# Fitting a helical minibinder to a PucR family regulator

This site on a Lactobacillus PucR family transcriptional regulator posed a familiar chemical problem. Its helices offered greasy side chains, with polar and charged groups among them and in the neighboring loops. A binder has to cover such a surface closely without stripping water from polar groups that it cannot satisfy.

All structures here were computed, as was every judgment that a mutation strengthened, weakened or preserved binding; nothing was measured.

Target sequence: MLEKFMHEWLYVSDYDVPVANNGFSGRAKINGVDLEQKYIALVATSNYNNLPEWRLAFNLDKNKRVYVMKPQHKSDFLAILPKKVYVGIGKHHFDLSGSIKEALFSLMLTNKFDSIVHYDEIANMYIIAHSTLDYPLLRKRLSQIDEDTQLTLWLYAKNQVSISSLAQMLMVHPKTVEYRLQKIKSLTGFDPRKGIDLIPLVVSYIKEKTENIHILETELQSFSNEMLPRDKTISVSTNN

Starting 66-residue minibinder: METKEEREARFARELKEAVKDAESDEEALRIAREVHKKMGGITFSLLIGMILVLKEAEDARKKRNQ

Co-folded model of the target and the binder:
Amino acid sequence: MLEKFMHEWLYVSDYDVPVANNGFSGRAKINGVDLEQKYIALVATSNYNNLPEWRLAFNLDKNKRVYVMKPQHKSDFLAILPKKVYVGIGKHHFDLSGSIKEALFSLMLTNKFDSIVHYDEIANMYIIAHSTLDYPLLRKRLSQIDEDTQLTLWLYAKNQVSISSLAQMLMVHPKTVEYRLQKIKSLTGFDPRKGIDLIPLVVSYIKEKTENIHILETELQSFSNEMLPRDKTISVSTNN
Amino acid sequence: METKEEREARFARELKEAVKDAESDEEALRIAREVHKKMGGITFSLLIGMILVLKEAEDARKKRNQ
Repeated sequence: MLEKFMHEWLYVSDYDVPVANNGFSGRAKINGVDLEQKYIALVATSNYNNLPEWRLAFNLDKNKRVYVMKPQHKSDFLAILPKKVYVGIGKHHFDLSGSIKEALFSLMLTNKFDSIVHYDEIANMYIIAHSTLDYPLLRKRLSQIDEDTQLTLWLYAKNQVSISSLAQMLMVHPKTVEYRLQKIKSLTGFDPRKGIDLIPLVVSYIKEKTENIHILETELQSFSNEMLPRDKTISVSTNN
Repeated sequence: METKEEREARFARELKEAVKDAESDEEALRIAREVHKKMGGITFSLLIGMILVLKEAEDARKKRNQ
């Protein structure tokens, strides 16, 4: 139904195809899309619950559903989400593909304490993730530490609160937070409580959490390409 | 009166100038530590800003060394 239109809209956005000569504007109007407005994309995932229905939506893969809406509908949509759903939210754009890529990146930075991440809040982390600034030995050491300890580091850096306040947020004893921060220091040589040491630690965390973004962007590209017959030689499947 | 944004922008400019001649990422990080002593605490916003300055300094070094 609307899924075919979503393939077309994404294709037009990805390849910046002039639409005047194929009636895309008319099909957008029939599907209730005003091309003179900016939309936002959300990408949701859950292992435990069915994701909600929405007018402008499609499944990117078996685990992720893309939603497109006007900015004013975001709050209503978020209010109907079941528990244990993680959501990345792009900026509002005329460029649908751009908003979806932002939502995908934001989704990679979700966690059990920040299940909804807006790209507005983390756009600079995208720059960091794609930069050549890197601490390879530290990244390796950090990736070998348990996920709860890494998450404690991230939330400590992000929220800049006392150990007791962070423990309250994490719903653990303050001694558990102290232990985790000391474990980071012992295993990496960088002390999270010394603010400058957070520089290499945060760069490493971001790069590890987002290392697979290219896989997700490839899935989005494959969805876009479903508008084109695979049997025909078309540059969209591109070599070079 | 200087807003938070203006103060962070000024700090970013000062840090960028201080690290422009650093010969390695390690030296740039050491210089960042010295410049940060003048600021006192660190917010997450300032932390991210410092990282972006270090990224730009690394890019410039790599471009000069091509």

Each variant carried one binder mutation and was compared with the current lead, meaning the best design so far, initially the starting sequence.

## 1. Ile51 to Leu

Ile51, in the binder's third helix, nestled among target Ile128, Ile199, Val202 and Val203. With leucine, predicted affinity fell sharply, and the binder could not be placed reliably. Since these side chains are isomers, shape probably mattered beyond hydrophobicity.

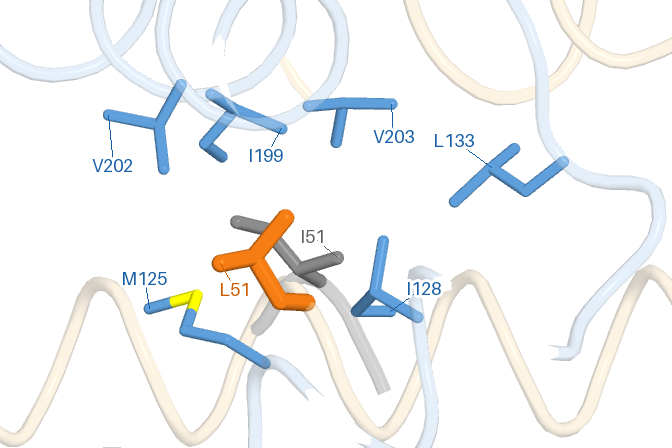
Ile51 to Leu, with the old side chain gray, the new one orange and target residues, including Ile128, Ile199 and Val202, blue. These views use one predicted model apiece and draw its polar contacts as dashes; the text goes by what most predictions agree on, which may be fewer bonds.

## 2. Ile51 to Met

Methionine next replaced the same isoleucine in its cluster of target isoleucines and valines. The modelled interface deteriorated severely, leaving no dependable arrangement. A longer, flexible chain may be a poor substitute for a compact, branched one.

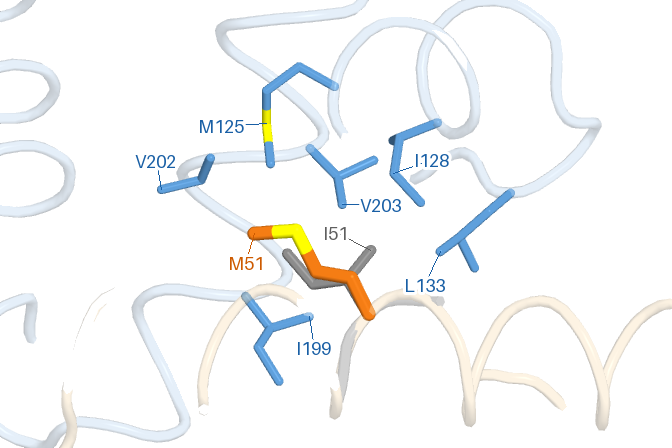
Ile51 to Met beside target Ile128, Ile199, Val202 and Val203.

## 3. Ile42 to Asp

Ile42, in a binder loop, only grazed target Gln160 and Gly195. Aspartate was computed to be highly unfavorable, and the binding geometry became uncertain. Even at this marginal contact, partly desolvating a carboxylate could be costly.

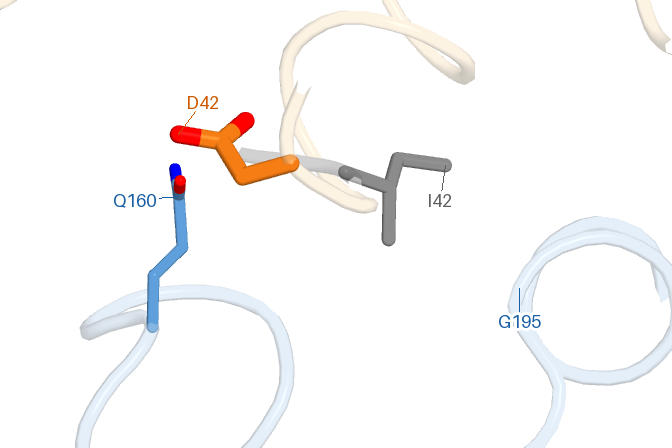
Ile42 to Asp near target Gln160 and Gly195.

## 4. Leu52 to Thr

From the binder's third helix, Leu52 rested against target Asn124 and Ile127. The modelled interaction got much weaker with threonine, and no trustworthy complex emerged. Shorter and more polar, threonine probably covered this surface poorly; it also suits helices less well.

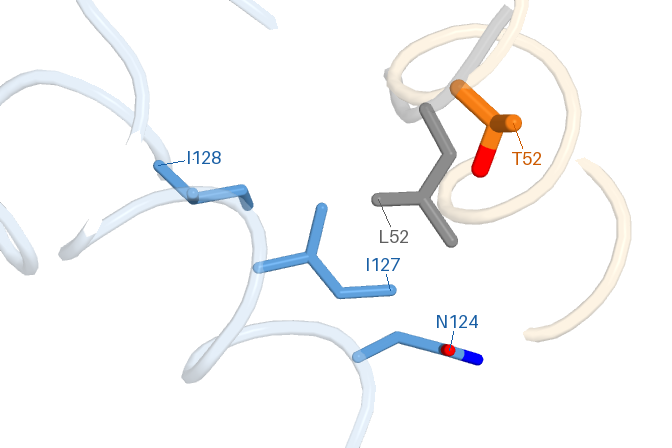
Leu52 to Thr with target Asn124, Ile127 and Ile128.

## 5. Leu29 to Phe

Leu29 reached from the binder's second helix to target Ile199. Phenylalanine made predicted affinity fall steeply. Its contacts could not be established, but a rigid ring may have been too bulky for the available space.

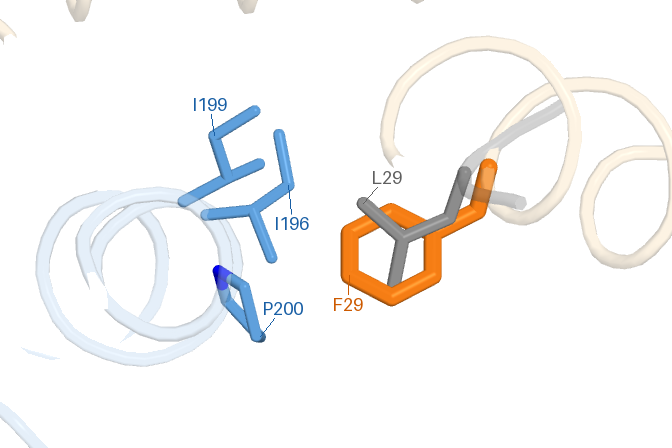
Leu29 to Phe alongside target Ile196, Ile199 and Pro200.

## 6. Leu52 to Ile

Isoleucine took the place of binder Leu52, which touched target Asn124 and Ile127. Predicted affinity was essentially unchanged, so the current lead stayed. Isoleucine kept only the Ile127 contact. Set beside threonine, which also branches at the beta carbon, it suggested that sufficient nonpolar bulk mattered more here than exact shape.

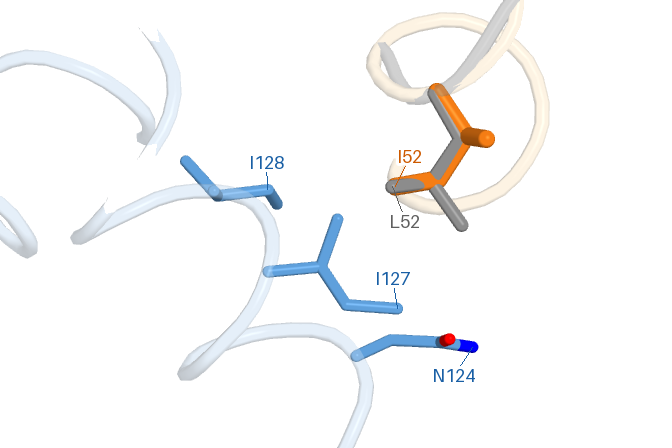
Leu52 to Ile beside target Asn124, Ile127 and Ile128.

## 7. Phe44 to His

Phe44, early in the binder's third helix, lay against target Met125, Trp154, Ala157 and Lys158. Histidine was computed to be strongly unfavorable, with no reliable placement. Its smaller, more polar ring probably matched the carbon-rich parts of those residues poorly.

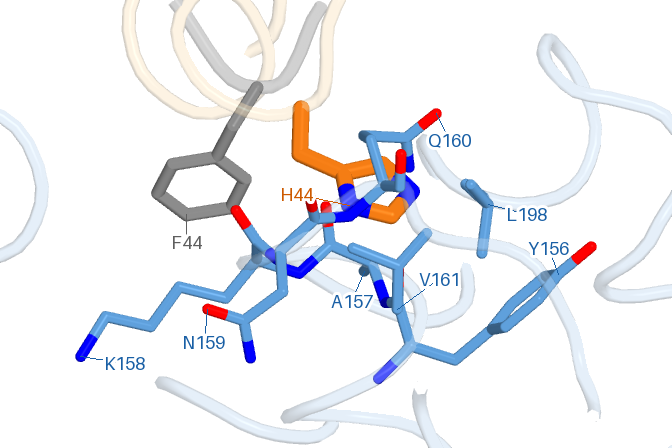
Phe44 to His, overlaid on the current lead's pose, near target Ala157, Lys158 and Gln160.

## 8. Ile48 to Lys

One helical turn along, binder Ile48 contacted target Asn124 and Ile128. The modelled interface deteriorated greatly with lysine, leaving the binder's position unresolved. A likely cause was bringing a long, charged chain against the target's nonpolar Ile128.

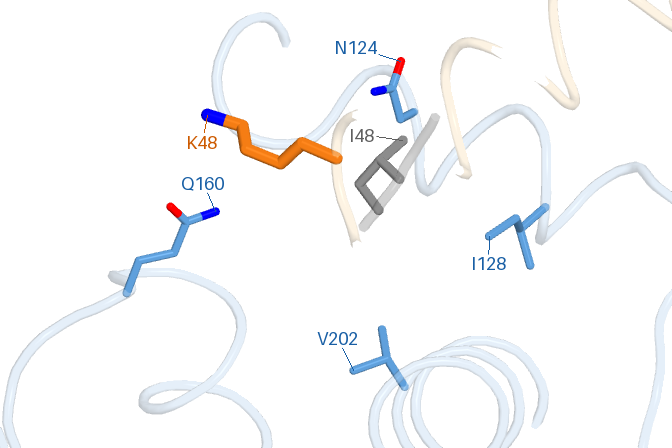
Ile48 to Lys with target Asn124, Ile128, Gln160 and Val202.

## 9. Ile51 to Val

Valine shortened binder Ile51 by one carbon where it met target Ile128, Ile199, Val202 and Val203. The modelled interaction became far weaker and lacked a credible geometry. Beta branching was preserved, so this cluster apparently needed isoleucine's reach too.

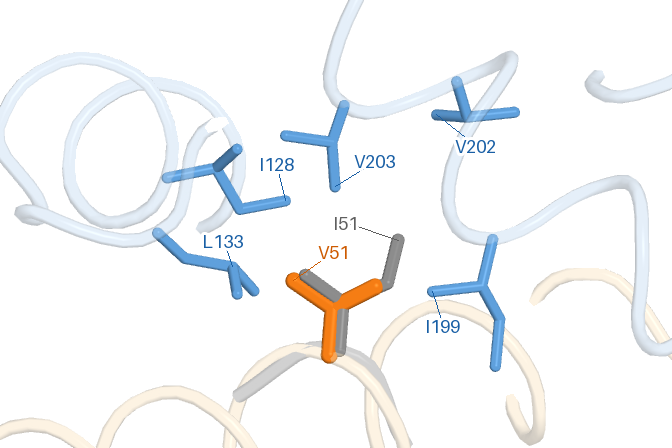
Ile51 to Val among target Ile128, Ile199, Val202 and Val203.

## 10. Ile42 to Met

Methionine replaced the binder's loop residue Ile42, which made only glancing contact with target Gln160 and Gly195. Predicted affinity rose sharply, and this variant became the current lead. Met42 settled against both residues, although binder Lys55 lost contact with target Leu133. A flexible, uncharged chain could plausibly reach a surface that isoleucine only skimmed, without aspartate's desolvation cost.

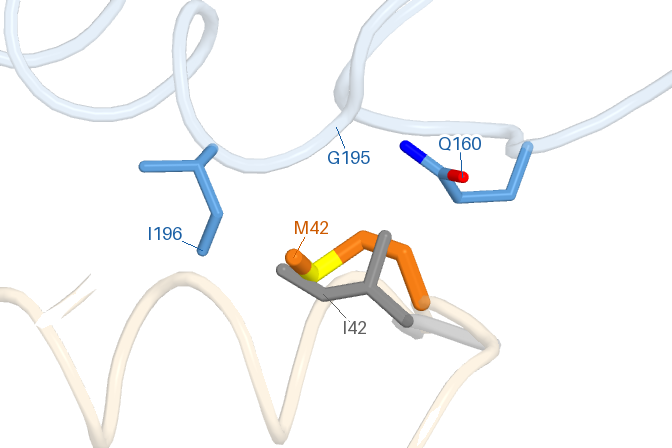
Ile42 to Met near target Gln160, Gly195 and Ile196.

## 11. Ile51 to Gln

With Met42 carried forward, glutamine replaced binder Ile51 amid target Ile128, Ile199, Val202 and Val203. The mutation was computed to be very unfavorable, and no convincing complex resulted. An amide would probably lack hydrogen-bond partners among these hydrocarbon side chains.

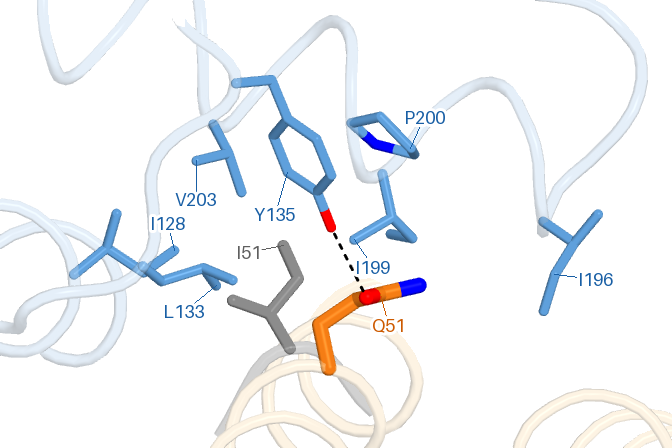
Ile51 to Gln beside target Ile128, Ile199 and Val203.

## 12. Phe44 to Ala

Alanine removed the ring through which binder Phe44 touched target Met125, Trp154, Ala157 and Lys158. Predicted affinity fell drastically, and the binder's placement became doubtful. A lone methyl group presumably left much of that patch uncovered.

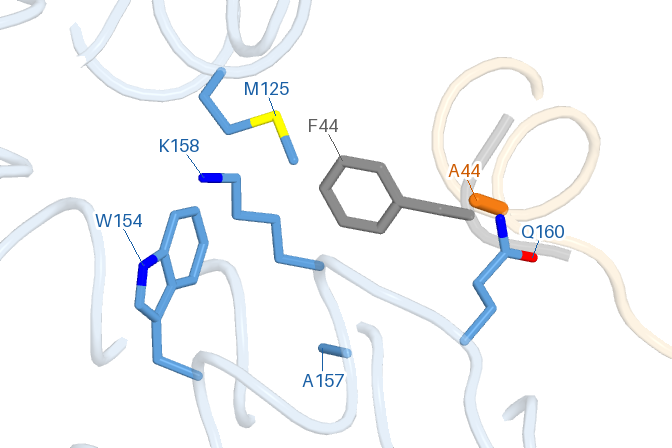
Phe44 to Ala with target Met125, Trp154, Ala157 and Lys158.

## 13. Leu47 to Tyr

Leu47, on the binder's third helix, sat against target Leu198, Ile199 and Val202. With tyrosine, the modelled interface deteriorated badly. No dependable contacts could be assigned, though crowding by the ring or burial of its hydroxyl could explain the loss.

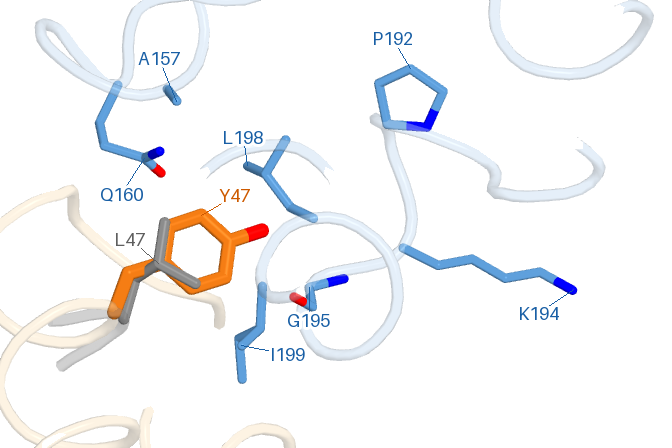
Leu47 to Tyr near target Gly195, Leu198 and Ile199.

## 14. Phe44 to Ile

Isoleucine replaced binder Phe44 at the target patch around Met125 and Trp154. A much weaker modelled interaction followed, with no well-supported orientation. Together with histidine and alanine, this suggested a need for a broad, nonpolar ring.

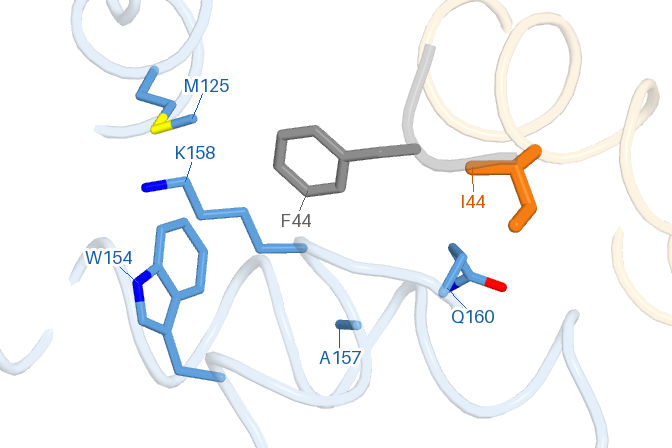
Phe44 to Ile, overlaid on the current lead's pose, beside target Met125, Trp154 and Ala157.

## 15. Ile48 to Leu

Binder Ile48, resting on target Asn124 and Ile128, became leucine. Predicted affinity fell. Leucine merely brushed both residues, suggesting that moving the branch loosened the fit, though without the added penalty of lysine's charge.

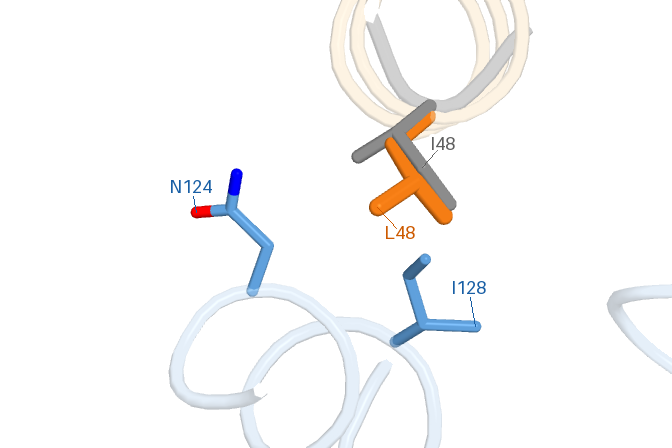
Ile48 to Leu alongside target Asn124 and Ile128.

## 16. Lys55 to Ala

In the current lead, third-helix Lys55 leaned on target Ile127 and Ser131. The modelled interface improved with alanine, which was carried forward with Met42. Ala55 contacted target Leu133 instead. Elsewhere, binder Asp25 gained a hydrogen bond to the backbone of target Asp134 and contact with target Tyr135, while binder Met42 reached target Ile196. Removing a long, charged chain may have let the surfaces settle closer.

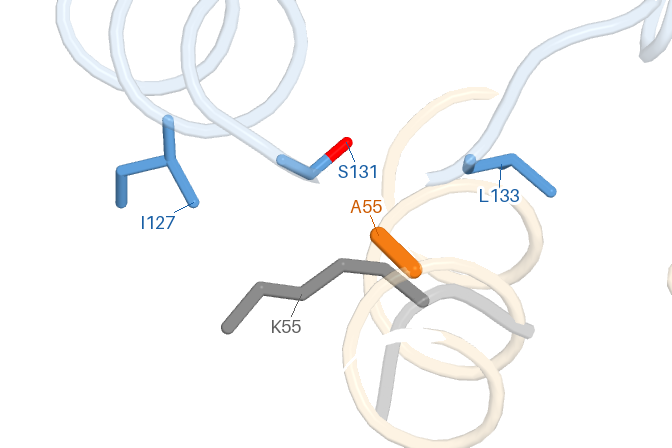
Lys55 to Ala with target Ile127, Ser131 and Leu133.

## 17. Glu58 to Ala

Farther along the binder's third helix, Glu58 lay against target loop residues Thr132 and Leu133. Alanine made the modelled interaction stronger and joined the current lead. Ala58 retained the Leu133 contact, and its backbone hydrogen-bonded to Thr132. A small, helix-favoring residue probably accommodated this loop without the cost of partly burying a charge.

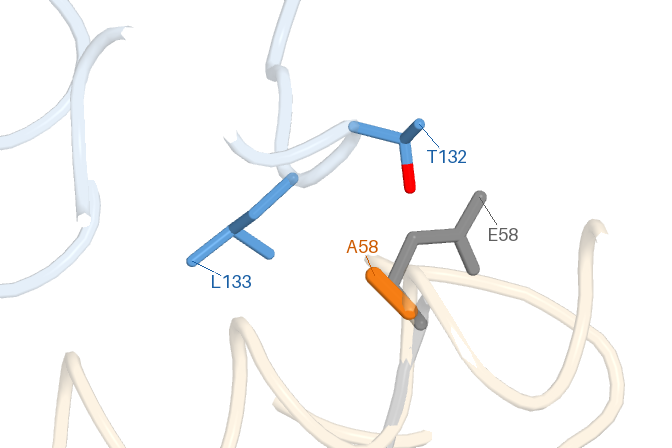
Glu58 to Ala beside target Thr132 and Leu133.

## 18. Arg33 to Glu

Arg33, in the binder's second helix, touched target Ile196 and formed a salt bridge with target Asp197. Glutamate left predicted affinity about level and was not kept. Glu33 still touched Ile196 but paired with target Lys194. Binder Leu47 gained contact with target Val202, while binder Met50 lost target Ile196. Exchanging one salt bridge for another may have offset the charge reversal.

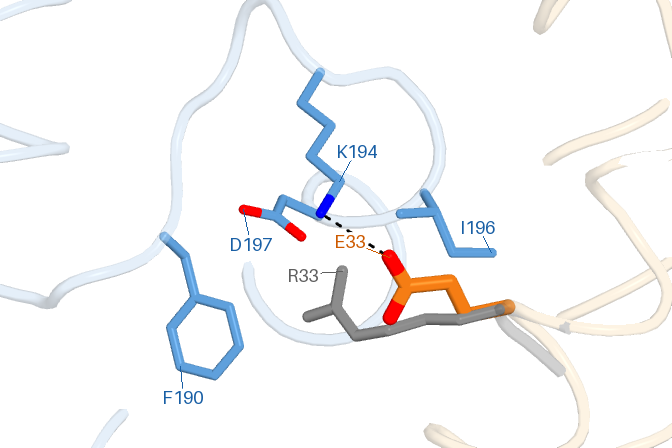
Arg33 to Glu near target Lys194, Ile196 and Asp197.

## What this target wants from a binder

The best design combined Ile42 to Met, Lys55 to Ala and Glu58 to Ala. Its interface was modelled with confidence, and its predicted affinity stood far above that of the start.

Final sequence: METKEEREARFARELKEAVKDAESDEEALRIAREVHKKMGGMTFSLLIGMILVLAEAADARKKRNQ

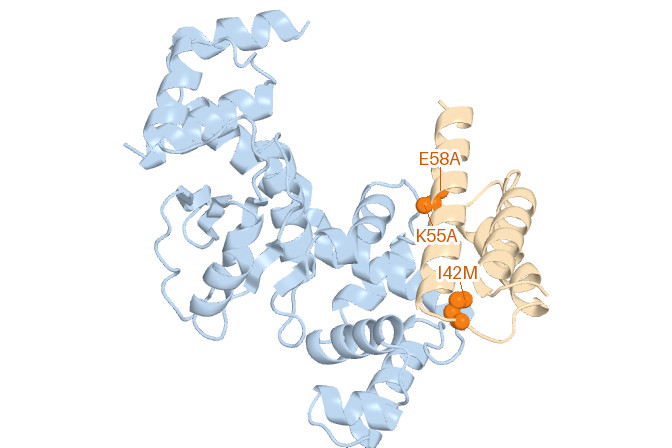
The final complex, with the target pale blue, the binder pale orange and the mutated side chains Met42, Ala55 and Ala58 as orange spheres.

The predictions favored a closely fitted hydrophobic face on the binder's third helix: a nonpolar aromatic ring at 44, leucine at 47, and isoleucine at 48 and 51. Position 52 accepted leucine or isoleucine. The second helix contributed leucine at 29, while position 33 could find a salt-bridge partner with either charge.

Around that core, the models preferred flexible, nonpolar methionine at binder position 42 and small alanines at 55 and 58, facing the target's loop. They argued against introducing charge at 42 or 48, polar groups at 44, 51 or 52, and bulky rings at 29 or 47. Shrinking Phe44 was also disfavored, as were even conservative changes to Ile48 and Ile51, where shape appeared to count alongside hydrophobicity.